The binder covers a largely nonpolar surface of the bacterial DNA-binding protein HU, formed by a pair of helices, the loop between them and a neighbouring strand. All structures and binding outcomes described here come from computation, not measurement.

Target sequence: MNKSELINEVARKTGLSRREAEVGVQTMLDVVSEELSKDGKVTLTGFGTFDVGERKERTGVNPRTGEPIKISATKMPRFKPTRNLRTQVK

The starting binder, a 90-residue minibinder, is the initial working design: SEEEEEEREEIRSEILILSGLALGILSAGASEKAFRFAIELMARIVPLLRKLGSPKADEAERVLNEAKSSPEPESEIVEKMKKTFREVIQ

In silico complex, binder last:
Amino acid sequence: MNKSELINEVARKTGLSRREAEVGVQTMLDVVSEELSKDGKVTLTGFGTFDVGERKERTGVNPRTGEPIKISATKMPRFKPTRNLRTQVK
Amino acid sequence: SEEEEEEREEIRSEILILSGLALGILSAGASEKAFRFAIELMARIVPLLRKLGSPKADEAERVLNEAKSSPEPESEIVEKMKKTFREVIQ
Repeated sequence: MNKSELINEVARKTGLSRREAEVGVQTMLDVVSEELSKDGKVTLTGFGTFDVGERKERTGVNPRTGEPIKISATKMPRFKPTRNLRTQVK
Repeated sequence: SEEEEEEREEIRSEILILSGLALGILSAGASEKAFRFAIELMARIVPLLRKLGSPKADEAERVLNEAKSSPEPESEIVEKMKKTFREVIQ
């Protein structure tokens, strides 16, 4: 299921027009994205938490030369599901 | 306490998500269904604002009550609702 198909399902389930569902879903995603850009969290009860995780600096290898290289610490968006959601998948 | 801070974070996140959804829906169009759906979302947001002790709770409730009394989605009340959702997101 892609984003367009998700929007269609939201419109179908709510009775809203596709346009209304589209702008609603997009605005919701935009507020999540903006919160994460501030290092904030979005915690959805019964679903999960969107936050920002950090990958630590580590040593890898240059696949072209085989030499050690330093891989810098990075920040990554992260989703941590709740037990309720994990139970539904199992 | 940590439990109280987690609950407040969940409340803030729910307010943010519901307000983003409602703002997007109303911005796409003010159909009767969109108007009534946004009223339902604001009705969920007002008690959450009160749990946080937000100074925005009283104005949000006044806008909610005015919207509930409105027989149709008139532009003035729709714009008040959008302003309220926008302010709550900030």

The first design combines E9T and A28M in the binder's first helix. E9 rests against target K41, and A28 sits among target R19, E20 and V23. If both mutations are made, binding is likely to be much poorer. The model cannot place the binder reliably. Methionine may crowd the space around alanine, but the mutations are not tested separately.

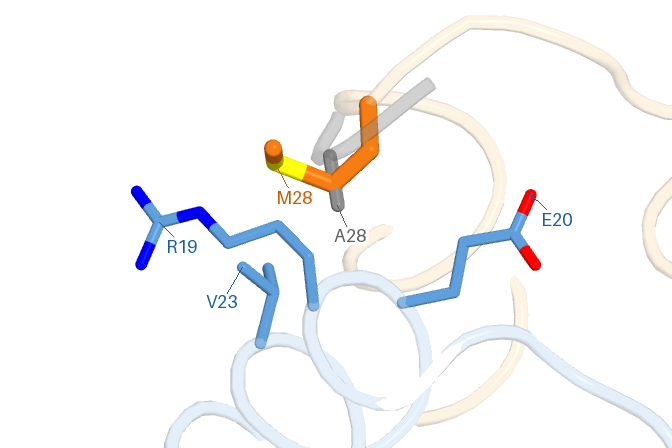
A28M beside target R19, E20 and V23, with the old side chain gray, the new one orange and target residues blue. Throughout, dashed lines are the polar contacts of just the one model drawn; only those that persist from model to model count as bonds in the text.

E10D shortens a binder side chain that lies against T43 on the target strand. With it, the modelled complex seems more loosely bound. Aspartate keeps that contact and adds a hydrogen bond to T43, so the contacts do not explain the loss. Its weaker tendency to form a helix may contribute.

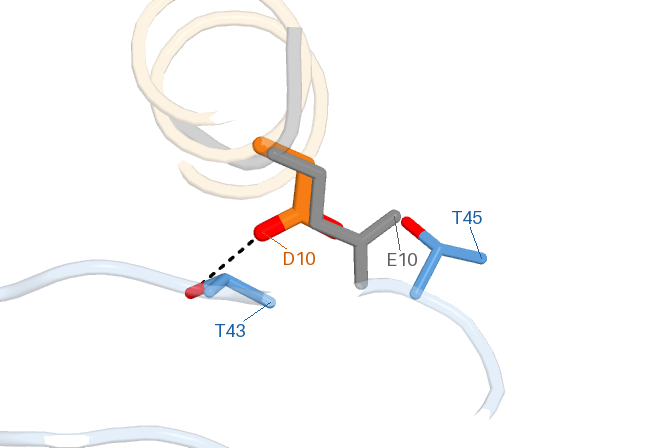
E10D with target T43 and T45.

The next design pairs E10R, beside target T43, with A28L, against target R19, E20 and V23. Together they are predicted to diminish affinity sharply, and no dependable binding arrangement emerges. Either the charge reversal or the added bulk could be responsible.

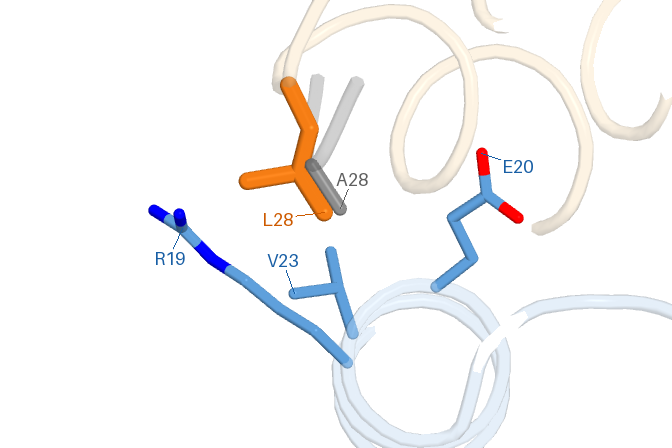
A28L with target R19, E20 and V23.

Consider A28Y alone, which puts an aromatic ring where the binder's methyl group meets target R19, E20 and V23. Relative to the working design, predicted affinity is greatly lowered, and the binder's placement becomes uncertain. The helices probably approach too closely here for a large side chain, which would also fit the methionine and leucine results.

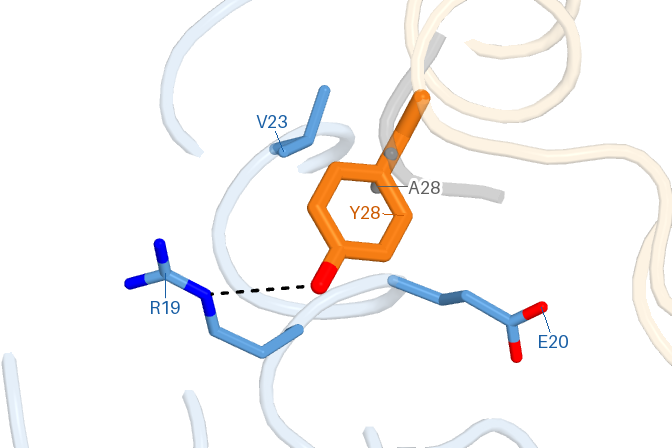
A28Y with target R19, E20 and V23.

I17S and F37M come together. Binder I17 nestles among target M28, V42 and L44, while F37, in the second helix, touches target T14. After these mutations, computed affinity is far lower, with no trustworthy model of the complex. Serine would leave a nonpolar patch poorly filled, though the loss of the aromatic ring may also matter.

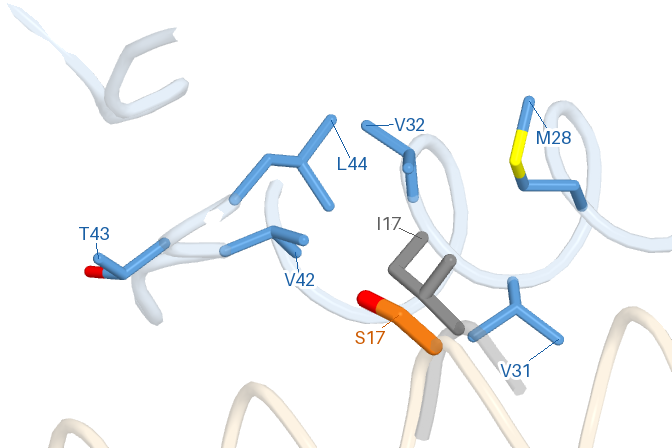
I17S with target M28, V31, V32, V42, T43 and L44.

Another design combines L16R and G24N. Binder L16 leans on target V31 and E35, and binder G24 only grazes target V23, G24 and T27. If both are made, binding is likely to be much poorer. The binder finds no settled position. Both mutations bring larger, polar groups to the interface, and this design cannot separate their effects.

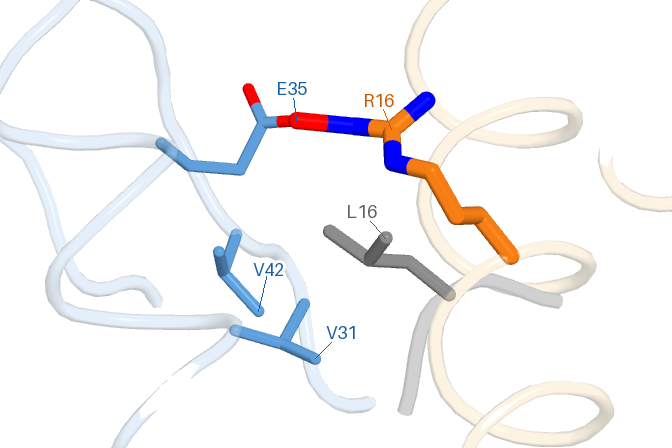
L16R with target V31, E35 and V42.

I17L moves a branch in the binder side chain that touches target M28, V42 and L44. With it, the predicted complex seems more loosely bound. Leucine keeps M28 and L44 but loses V42. Elsewhere, binder L21 gains target M28, and binder I89 leaves target V31. Shape appears to matter here even when size and hydrophobicity are preserved.

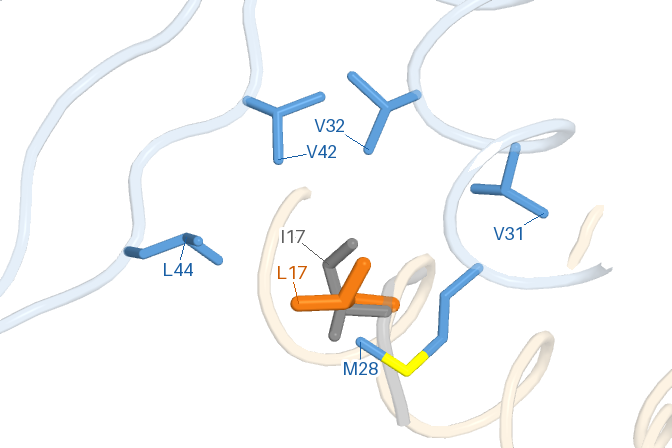
I17L with target M28, V31, V32, V42 and L44.

I89Y alters the binder's last helix where it touches target V31. In the model, it seems to diminish affinity greatly, leaving the mode of binding unresolved. Tyrosine may be too large for this spot, or may disturb the binder's own core.

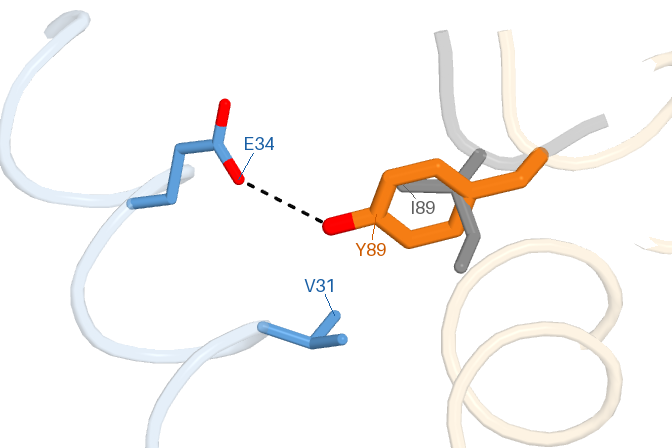
I89Y with target V31 and E34.

Consider L16R by itself, replacing the binder leucine that meets target V31 and E35. Predicted affinity is greatly lowered, again without a reliable complex. This mutation is therefore enough for a large loss without G24N. A nonpolar cover over V31 seems more valuable than a positive charge near E35.

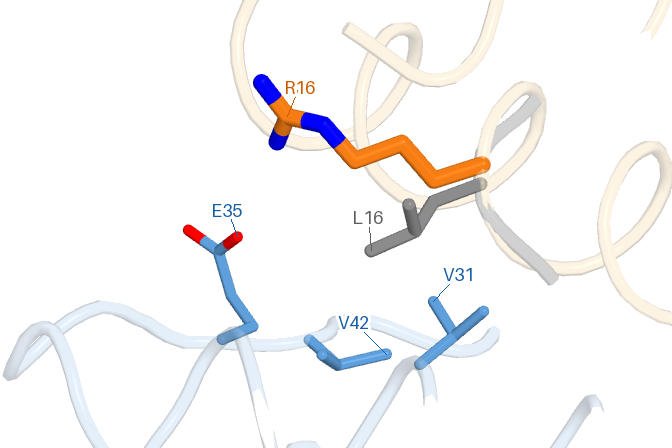
L16R with target V31, E35 and V42.

The next design combines E9I and K33R. Binder E9 contacts target K41, and binder K33 lies against G15 in the target loop. After both mutations, computed affinity is higher, and this becomes the working design. I9 only brushes target K41 and T43, while R33 reaches target G15 and L16. Binder F37 also meets target L16. Better coverage of the loop may help, but neither mutation can be credited alone.

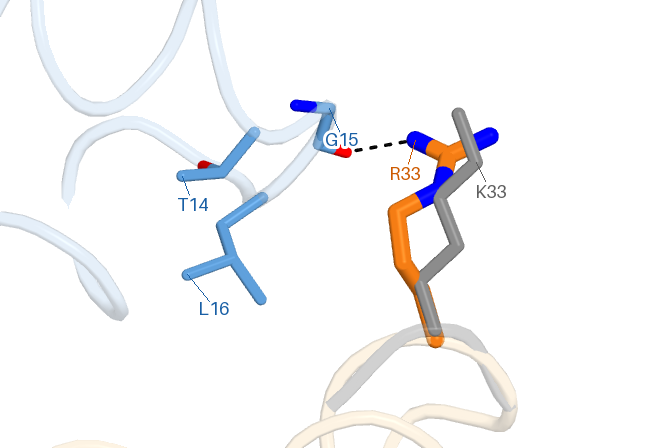
K33R with target T14, G15 and L16.

E10M removes the charge from the binder side chain beside target T43. If it is made, binding is likely to be comparable, and the working design keeps glutamate. Methionine still touches T43, and binder F37 regains target T14. Taken with the aspartate result, this suggests that a longer, helix-friendly side chain matters more than a negative charge.

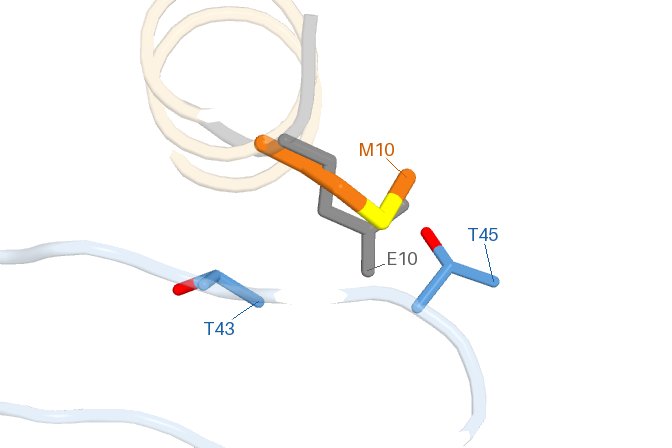
E10M with target T43 and T45.

L21V shortens the binder residue facing target G24. With it, the modelled complex seems more loosely bound. Valine touches target M28 instead, and its neighbours shift. Binder I17 trades target L44 for V31, binder I25 trades target L16 for G24, and binder L16 loses target E35. Valine probably underfills the space that the target's glycine leaves open.

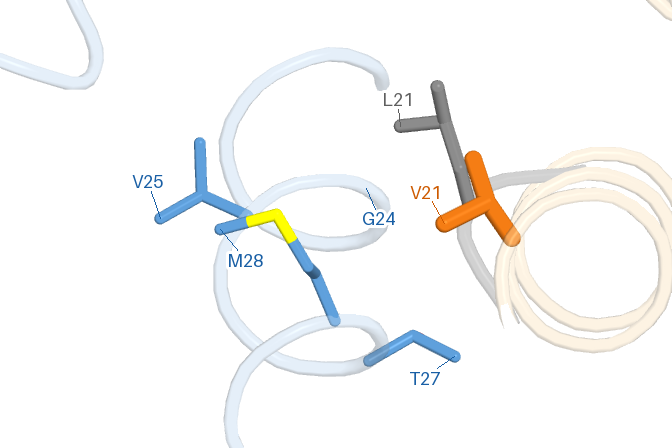
L21V with target G24, V25, T27 and M28.

L21F puts an aromatic ring at that same binder position opposite target G24. It is predicted to enhance affinity and joins the working design. Phenylalanine reaches target V10, L16 and V25 as well as G24, while binder F37 moves from target L16 to T14. The ring appears to fill a nonpolar hollow between the target helices that smaller side chains leave partly empty.

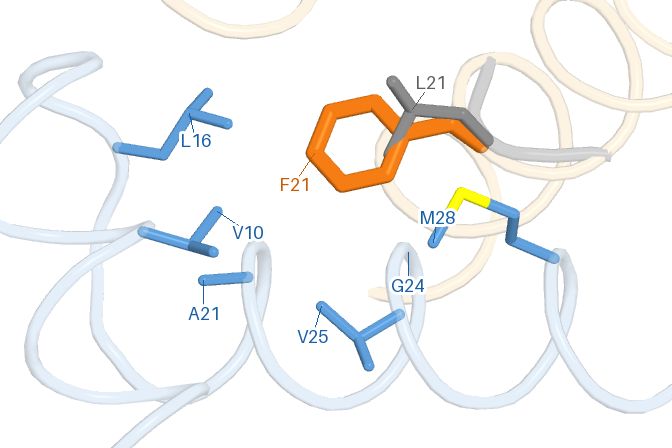
L21F with target V10, L16, A21, G24, V25 and M28.

Consider L18K, at a first-helix position of the binder with no lasting target contact. Relative to the working design, predicted affinity is raised, and the mutation is carried forward. Lysine makes no lasting contact either, so the contacts offer no explanation. An indirect effect through the binder's fold is possible.

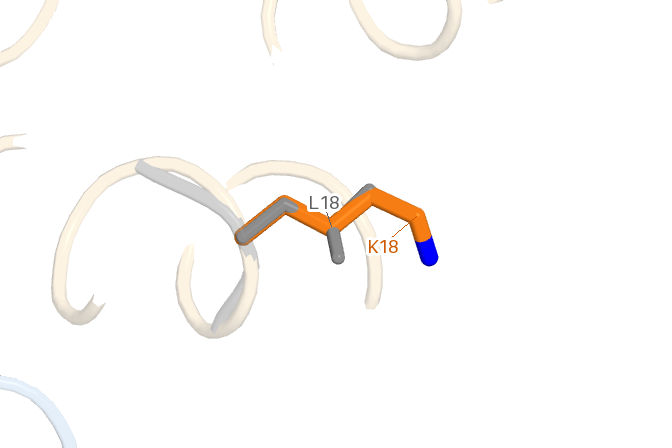
L18K, with no target residue near enough to be drawn.

S13V replaces a binder serine that lies against target V42 and T43 and hydrogen-bonds to the T43 backbone. After this mutation, computed affinity is far lower, and the model gives no credible placement. Valine lacks the hydroxyl for that bond, and its branch may crowd the strand.

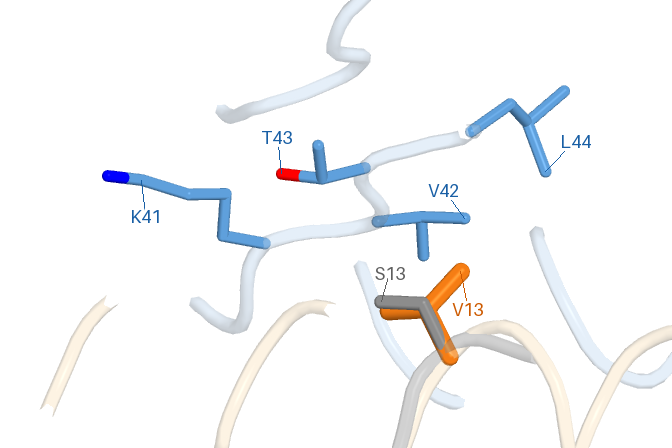
S13V with target K41, V42, T43 and L44.

L16R and F21V are made together. Binder L16 touches target V31 and E35, and F21 contacts target V10, L16, G24 and V25. If both are made, binding is likely to be much poorer. R16 forms a salt bridge with target E35 but sits near the like-charged target K38, and V21 reaches only target G24 and M28. Binder E14 gains hydrogen bonds to target T45, and binder I17 trades target L44 for V31. Binder A28 and I89 lose target R19 and V31, respectively. The new polar bonds apparently cannot repay the lost nonpolar fit, consistent with the earlier arginine and valine results.

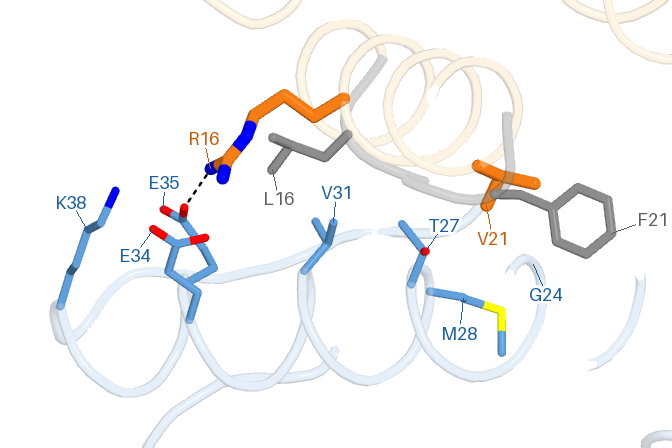
F21V and L16R with target G24, T27, M28, V31, E34, E35 and K38.

The best design overall carries E9I, L18K, L21F and K33R. It is predicted to bind far better than the starting binder, with a confidently modelled interface.

Final sequence: SEEEEEERIEIRSEILIKSGFALGILSAGASERAFRFAIELMARIVPLLRKLGSPKADEAERVLNEAKSSPEPESEIVEKMKKTFREVIQ

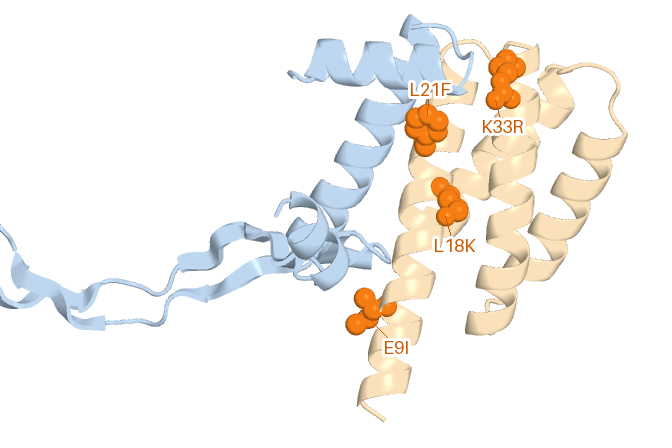
The final complex, with the target pale blue, the binder pale orange and side chains that differ from the start as orange spheres.

The predictions favor a binder whose first helix fits the target's nonpolar surface closely. That means an aromatic ring at binder position 21 over target G24, isoleucine at 17 against target M28, V42 and L44, and leucine at 16 and isoleucine at 89 covering target V31. Small residues suit the close approaches: serine at 13 bonds to the target T43 backbone, and alanine at 28 fits against target R19, E20 and V23.

At the margins, binder position 10 accepts glutamate or methionine. Lysine is favored over leucine at 18, and I9 with R33 is favored as a pair. In the final model, binder R33 bonds to the target T14 backbone and binder S31 to target E20, although S31 is never varied. The predictions argue against bulk at binder position 28, tyrosine at 89, arginine at 16, valine at 13 or 21, leucine at 17 and aspartate at 10. On this surface, a new hydrogen bond or salt bridge does not by itself signal better predicted binding.